# Antibody design against an HPr-rel-A system PqqD family protein

Target, from Candidatus Accumulibacter: MSDSGEGAEILISTPAAGSLRWQQWDEVYLVYQASSAETHVFNDTTALILRCLEHGPQSLTAVRSWTETALGVEQGQLATDHFAFAVGRLEELGLVDSLEQALATQ

Starting antibody Fv, with heavy (HC) and light (LC) chains each numbered sequentially: VH: QVQLQESGPGLVKPSQTLSLTCSFSGFSINSGFTGGGWIRQPSGKGLEWLAHITYRGNKVYNPSLKSRLTISKDTSKNQVSLKITSVTAADTAVYFCAHLNMGRLSPNYWGQGTLVTVSS VL: DIQMTQSTSSLSASVGDRVTITCRASQSVAKFLNWYQQKPGKAVKLLIYYASSLQSGVPSRFSGSGSGTDYTLTISSLQQEDFATYFCQQILSRSLTFGQGTKLEIK

Predicted starting complex, target first:
Amino acid sequence: MSDSGEGAEILISTPAAGSLRWQQWDEVYLVYQASSAETHVFNDTTALILRCLEHGPQSLTAVRSWTETALGVEQGQLATDHFAFAVGRLEELGLVDSLEQALATQ
Amino acid sequence: QVQLQESGPGLVKPSQTLSLTCSFSGFSINSGFTGGGWIRQPSGKGLEWLAHITYRGNKVYNPSLKSRLTISKDTSKNQVSLKITSVTAADTAVYFCAHLNMGRLSPNYWGQGTLVTVSS
Amino acid sequence: DIQMTQSTSSLSASVGDRVTITCRASQSVAKFLNWYQQKPGKAVKLLIYYASSLQSGVPSRFSGSGSGTDYTLTISSLQQEDFATYFCQQILSRSLTFGQGTKLEIK
């Protein structure tokens, strides 16, 4: 029902804010998640999405725009399906939660 | 201790190319999530973002100045450089370099600035 | 392009005062906003990132708040060393624009 200028805005957040330990290794990032005792290996895009969220929930649109700037790529060059794949991977790992929030059009 | 030192010509004639260099110490410009950036401030005016370069070498320019700007880095010298072509009096400003935390898009440390005057 | 407006160019206060400095964006910046302090002859200092996160080494009397288009920097008890010019900057879009600055002067 939210088709024409009104609708739920999906926010994403990380439950791991403040508990991650980061180390760059060559072209990737090692991320230790203390709550699970797991170490993950992420590329720049996935790492920067998670970095963005360490400071609080953000809309998918804002995270994408911010991540493009931090990567140093042109606006729109982070393809929608590549971005959605990275977010989905983070969700599968328990590092990102999706929060639905209704927006007023005004 | 992170330290940044701008180096530039002081005086440049109109139509010439302005070249600036920033030397970084206390960290590597190729460390993960780092970048180098340039900001300027004309006398009595606000701050204007010019360009930045990421540790991967990706370059982002202020769109209004993009055709005149070139940013580069020299990892072996731990330096970031900026060139501005075809300068005019409007390019007279104090030029700051900055260390960027790309994970926050924050210029955490700034140099003291170097004045560049464009005058015949 | 996102424009940042600091409607007050100059503000007078006394040591010990609570001071607020405001910044408005032309569109939501979703808390992607930094605050800086500039003093003559000194390097510009980052104070606040992500609207409210205090940069390491910055005194706790500085705080930031806001969301959407409206943001504030607060100094809870002004000290002599806090007289300076303060700038906001949006970091959502690649233009990375600054506000015009607010000069805080001794009353």
């Amino acid at each position: 029902m939210s088709d024409s200028g009104e609708g739920a805005e999906i926010l994403i957040s990380t439950p791991a804010a403040g508990s991650l330990r980061w180390q760059q290794w060559d072209e990737v990032y090692l991320v230790y998640q203390a709550s699970s005792a797991e170490t993950h290996v992420f590329n720049d895009t996935t790492a920067l999405i998670l970095r963005c969220l360490e400071h609080g929930p953000q809309s998918l649109t804002a995270v994408r725009s911010w991540t493009e700037t931090a990567l140093g790529v042109e606006q729109g060059q982070l393809a929608t399906d590549h971005f959605a794949f990275a977010v989905g991977r983070l969700e599968e790992l328990g590092l990102v939660d999706s929060l639905e929030q209704a927006l007023a059009t005004q | 201790q992170v330290q940044l030192q701008e180096s530039g010509p002081g005086l440049v004639k109109p139509s010439q190319t302005l070249s600036l260099t920033c030397s970084f110490s206390g960290f590597s410009i190729n460390s993960g999530f780092t970048g180098g950036g340039w900001i300027r401030q004309p006398s009595g005016k606000g701050l204007e973002w010019l360009a930045h370069i990421t540790y991967r070498g990706n370059k982002v320019y202020n769109p209004s100045l993009k055709s005149r700007l070139t940013i580069s880095k020299d990892t072996s010298k731990n330096q970031v450089s900026l060139k501005i072509t075809s300068v005019t009096a409007a390019d007279t400003a104090v030029y700051f370099c900055a260390h960027l935390n790309m994970g926050r898009l924050s210029p955490n440390y700034w140099g003291q600035g170097t004045l560049v005057t464009v005058s015949s | 392009d996102i424009q940042m407006t600091q409607s007050t160019s100059s503000l007078s206060a006394s040591v010990g005062d609570r001071v607020t400095i405001t910044c408005r964006a032309s569109q939501s910046v979703a808390k992607f906003l930094n605050w800086y302090q500039q003093k003559p002859g000194k390097a510009v200092k980052l104070l606040i990132y992500y609207a409210s996160s205090l940069q390491s080494g910055v005194p706790s009397r500085f705080s930031g708040s806001g969301s959407g288009t409206d943001y504030t920097l607060t100094i809870s008890s002004l000290q002599q060393e806090d007289f300076a010019t303060y700038f906001c900057q949006q970091i959502l879009s690649r233009s990375l624009t600054f506000g015009q600055g607010t000069k805080l002067e001794i009353k």

The structures and binding effects here are computed estimates, presumably reasonable but never measured.

## Around target Trp66, His55 and Asp44

Q: HC Gly35 has no steady contact, while LC Phe32 lies against target Cys52, Gln58 and Trp66. Is HC G35Q with LC F32I harmful or helpful?

A: Helpful, the prediction suggests, so this becomes the template, the best design so far. Gln35 hydrogen-bonds to the target's Thr69 backbone, while Ile32 retains only Trp66. The new bond may outweigh the lost packing, though neither replacement is tested alone.

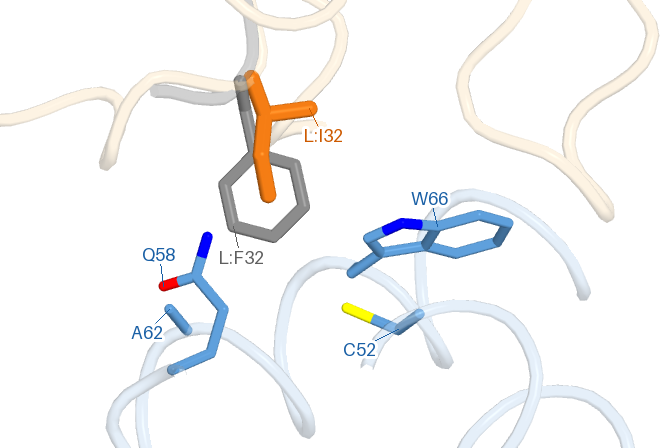
LC F32I, with the old side chain gray, the new one orange, and target Cys52, Gln58, Ala62 and Trp66 blue. Dashes in these pictures mark polar contacts in a single prediction; the text counts only contacts that most of the models share.

Q: HC Gly103 grazes target Leu48, Arg51 and Trp66; HC Arg104 sits near the like-charged Arg51 and bonds through its backbone to target His55. Might HC G103Y with R104Y bind more poorly?

A: No; predicted binding is similar, and the template stands. Tyr103 meets Arg51 and takes over the His55 bond, while Tyr104 has no steady partner, so gains may offset losses.

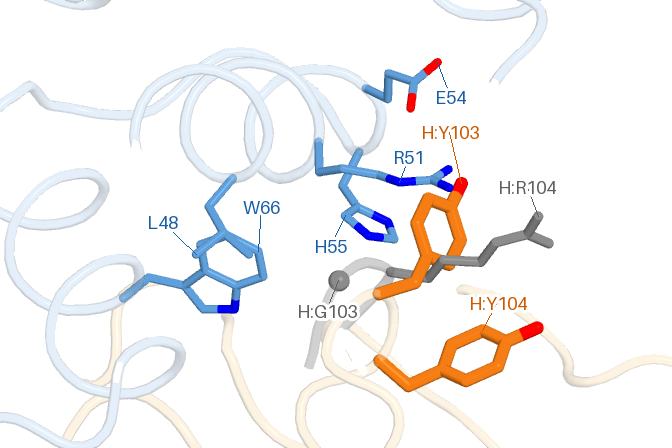
HC G103Y and R104Y beside target Leu48, Arg51, His55 and Trp66.

Q: HC Arg56 forms a salt bridge with target Asp44 and touches Leu71; LC Ser93 brushes target Thr69. Would you keep HC R56Q with LC S93D or drop it?

A: Drop it; modelled binding suffers. Gln56 hydrogen-bonds to Asp44, Asp93 skims target Ser65 and Thr69, and HC Thr54 loses Leu71. Either the lost charge pairing or the added acid could contribute.

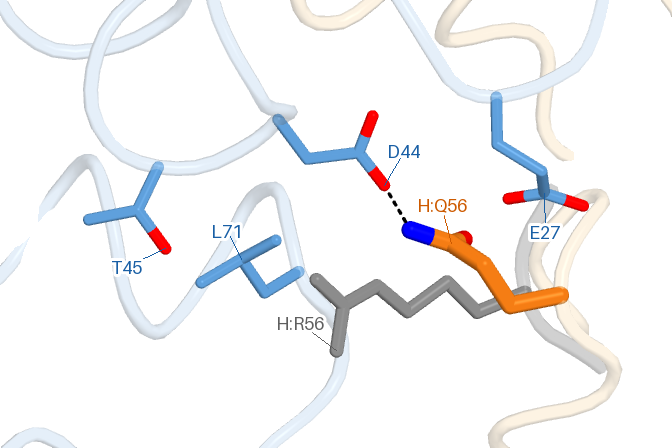
HC R56Q near target Glu27, Asp44, Thr45 and Leu71.

Q: HC Ser106 lacks steady contacts, and LC Ile32 touches target Trp66. Does HC S106N with LC I32F give better affinity than the template has?

A: Yes, better predicted affinity, and both carry forward. Phe32 regains target Cys52 and Gln58, while Asn106 finds no lasting partner. The broad ring probably covers this patch better, though Asn106 could contribute indirectly.

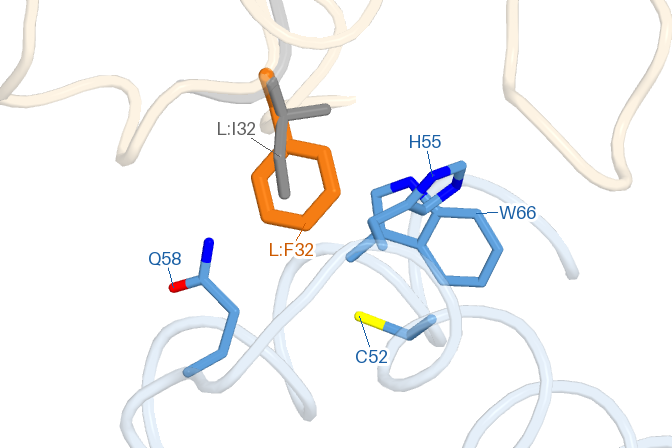
LC I32F with target Cys52, His55, Gln58 and Trp66.

Q: LC Tyr50 rests against target His55 and hydrogen-bonds to Gln58. In which direction does LC Y50H shift affinity?

A: Downward; computed affinity drops, so Tyr50 stays. His50 keeps the His55 contact but loses the bond, probably because it cannot reach as far as tyrosine's hydroxyl.

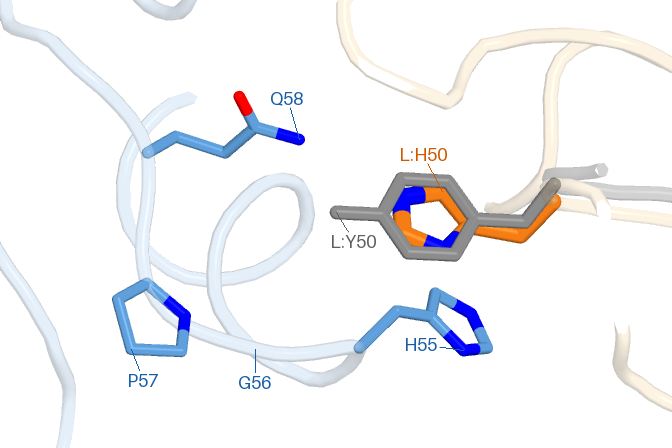
LC Y50H beside target His55, Gly56, Pro57 and Gln58.

## The second HC loop and both third loops

Q: HC Tyr55 hydrogen-bonds to target Asp44, which also pairs with HC Arg56. Is HC Y55M with R56N harmful or helpful?

A: Neither, by prediction, so the template holds. Met55 settles against target Tyr29, while Asn56 only grazes Asp44 and Leu71. New hydrophobic packing may compensate for the missing salt bridge.

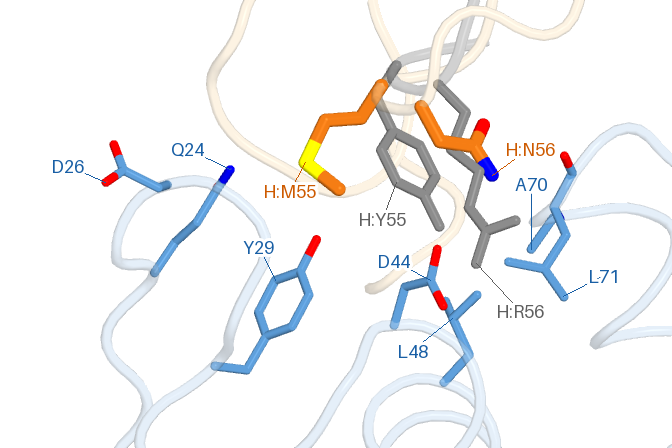
HC Y55M and R56N near target Tyr29, Asp44, Leu48 and Leu71.

Q: LC Ile91 lightly contacts target Trp66 and Thr69. Might LC I91V be expected to bind more poorly?

A: No; expected binding is similar, and Ile91 stays. Valine makes the same faint contacts, suggesting that the extra carbon matters little.

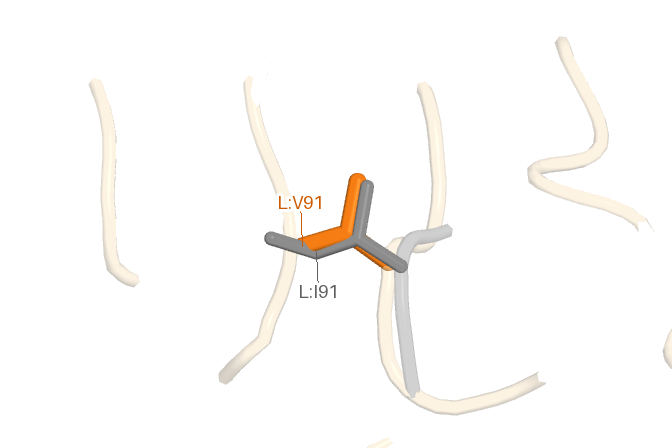
LC I91V, with no target residue close enough to draw.

Q: HC Pro107 makes no steady target contact. Would you keep HC P107E or drop it?

A: Keep it; predicted binding improves, giving a new template. Glu107 also lacks a partner, although HC Tyr55 now reaches target Leu71. Replacing rigid proline may let the loop resettle, but the contacts offer no direct explanation.

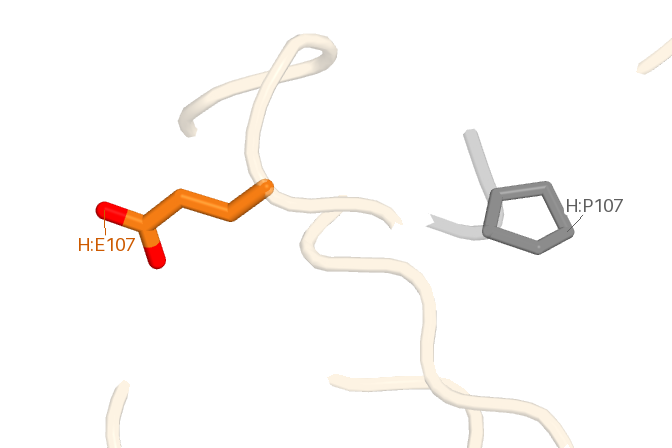
HC P107E, with the old binder laid onto the new pose and no target residue near enough to draw.

Q: HC Thr54 touches target Leu71 and bonds to its backbone; LC Ser93 brushes target Thr69. Does HC T54N with LC S93A beat the template's affinity?

A: No, computed affinity is about equal, and neither is kept. Asn54 bonds to the backbone of target Ala70 and Leu71, and Ala93 still brushes Thr69. Packing lost at HC positions 54, 55 and 102 may cancel the extra bond.

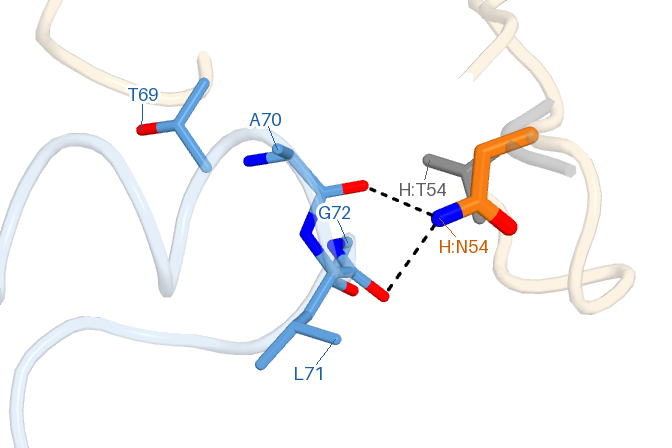
HC T54N beside target Thr69, Ala70, Leu71 and Gly72.

Q: HC Arg56 still engages target Asp44 and Leu71. Which way does HC R56D move affinity?

A: Sharply downward in the prediction, so Arg56 stays. The pose shifts, Asp56 barely reaches target Pro57, and HC Thr54 and Tyr55 lose Leu71. Repulsion between the new acid and Asp44 is a likely cause.

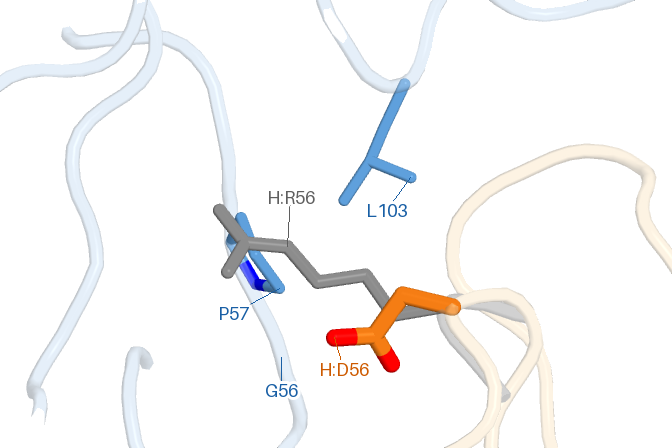
HC R56D, with the old binder laid onto the new pose, near target Gly56, Pro57 and Leu103.

## The first HC loop and its surroundings

Q: HC Ser31 and Asn101 have no steady target partners. Is HC S31A with N101D harmful or helpful?

A: Neither, apparently; modelled binding holds level, and the template remains. Ala31 skims target Gln24, while Asp101 stays unengaged. HC Gly103 gains a bond to target His55 as HC Gln35 loses its bond to Thr69, perhaps an even trade.

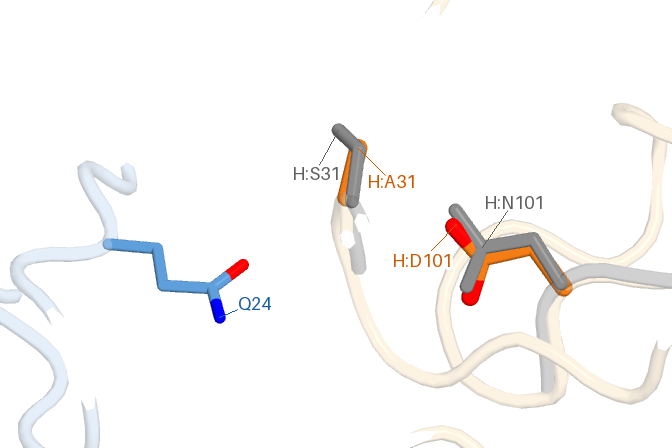
HC S31A and N101D with target Gln24.

Q: HC Asn58 bonds to the target's Leu71 backbone and touches Gly72. Might HC N58K bind more poorly?

A: No; binding is predicted to be similar, and Asn58 stays. Lys58 keeps only Gly72, and HC Thr54 and Tyr55 lose Leu71. A new salt bridge from HC Arg56 to target Glu27 may compensate.

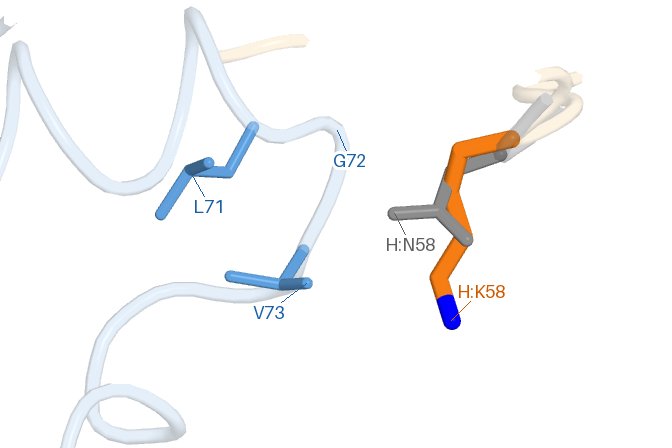
HC N58K beside target Leu71, Gly72 and Val73.

Q: The HC Gly32 backbone bonds to target Gln24, and HC Thr54 holds target Leu71. Would you keep HC G32K with T54S or drop it?

A: Drop it; predicted binding suffers. Lys32 meets target Gln24 and Tyr29 and pairs with Asp44, but the backbone bond disappears, and Ser54 only grazes Leu71 and Gly72. The added salt bridge seemingly cannot repay those losses, though this round does not separate the replacements.

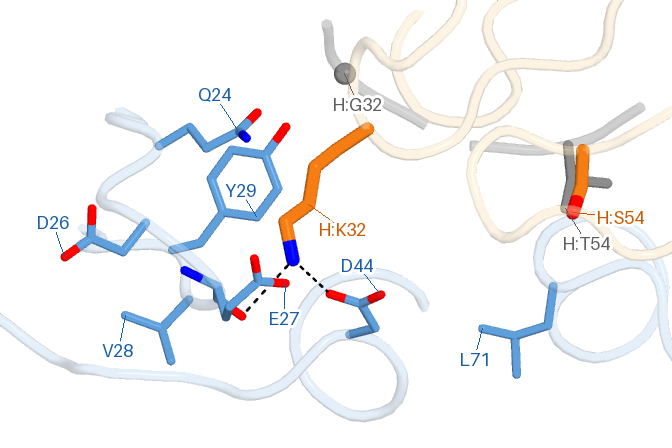
HC G32K and T54S near target Gln24, Tyr29, Asp44 and Leu71.

## Along the target's helices

Q: HC Gly103 grazes target Arg51, and LC Phe32 covers target Cys52, Gln58 and Trp66. Does HC G103Q with LC F32Y improve on the template's affinity?

A: No, predicted affinity is about equal, so neither carries forward. Gln103 meets Arg51, both new residues bond to target His55, and Tyr32 bonds to the Cys52 backbone but loses Gln58. These hydrogen bonds may merely replace bonds to water.

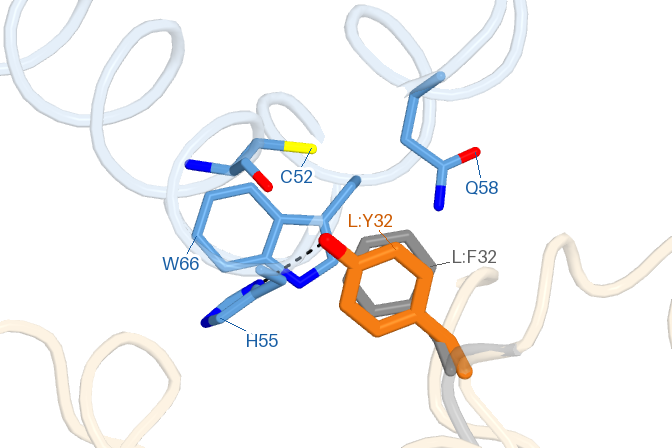
LC F32Y with target Cys52, His55, Gln58 and Trp66.

Q: HC Phe33 touches target Tyr29, Asp44, Leu48 and Arg51; HC Tyr55 bonds to Asp44 and touches Leu48 and Leu71. Is HC F33L with Y55F harmful or helpful?

A: Neither, as computed, and the template stands. Leu33 fits against target Tyr29, Ala47 and Leu48, while Phe55 keeps the ring's packing without the bond. Hydrophobic coverage seems more important here than the hydroxyl.

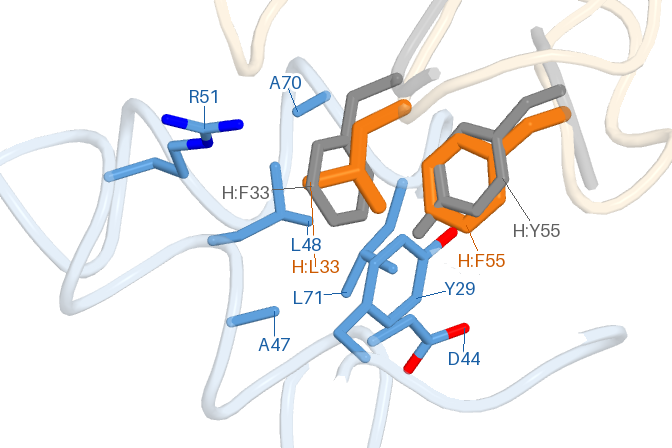
HC F33L and Y55F near target Tyr29, Asp44, Ala47, Leu48 and Leu71.

Q: HC Phe33 covers the patch around target Tyr29 and Leu48, and HC Met102 lies against target Trp66, Thr69 and Ala70. Is HC F33N with M102R harmful or helpful?

A: Very harmful, by prediction, so both are dropped. Asn33 bonds to target Arg51 but loses Tyr29 and Asp44. Arg102 gains a backbone bond to target His55 and keeps Trp66 and Ala70, while both it and HC Gln35 lose Thr69. Burying polar or charged groups against hydrophobic surfaces is probably costly, at either site or both.

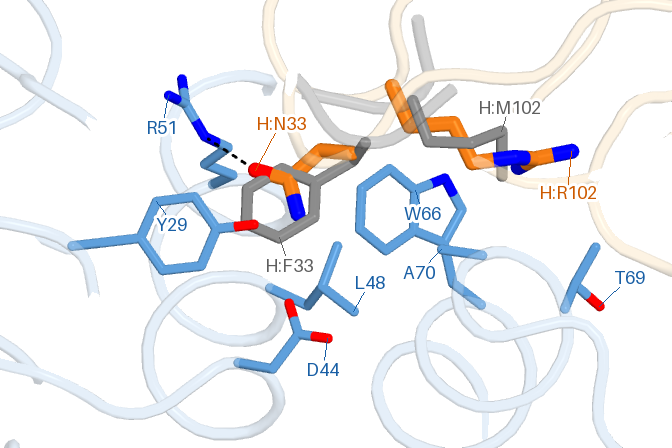
HC F33N and M102R near target Tyr29, Leu48, Arg51, Trp66 and Ala70.

## The whole interface

The best design carries HC G35Q, S106N and P107E with the original LC, and is predicted to bind far better than the start.

Its sequence: VH: QVQLQESGPGLVKPSQTLSLTCSFSGFSINSGFTQGGWIRQPSGKGLEWLAHITYRGNKVYNPSLKSRLTISKDTSKNQVSLKITSVTAADTAVYFCAHLNMGRLNENYWGQGTLVTVSS VL: DIQMTQSTSSLSASVGDRVTITCRASQSVAKFLNWYQQKPGKAVKLLIYYASSLQSGVPSRFSGSGSGTDYTLTISSLQQEDFATYFCQQILSRSLTFGQGTKLEIK

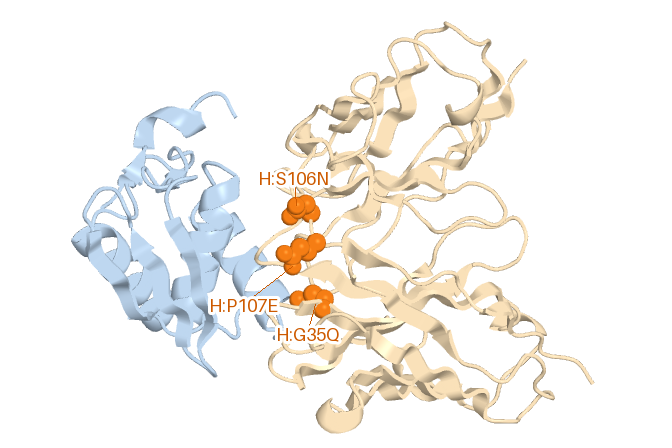
The final complex, with the target pale blue, the binder pale orange, and side chains that differ from the start as orange spheres.

The predictions favor hydrophobic cover on the target's helices: Phe, or perhaps Leu, at HC 33 over Leu48, Met at HC 102 over Trp66 and Ala70, and an aromatic ring at LC 32 beside Cys52 and Trp66. HC 55 appears to accept several large, mostly nonpolar side chains.

Among polar contacts, they favor HC Gln35, Thr54 and Asn58 along the target backbone from Thr69 to Leu71, LC Tyr50 reaching target Gln58, and HC Arg56 facing target Asp44, although that salt bridge seems replaceable. Glu is preferred to Pro at HC 107 despite making no steady contact.

They disfavor an acid at HC 56, His at LC 50, and the pairs HC F33N with M102R, HC G32K with T54S, and HC R56Q with LC S93D. Extra polar bonds bring no predicted gain in several rounds where existing packing is lost.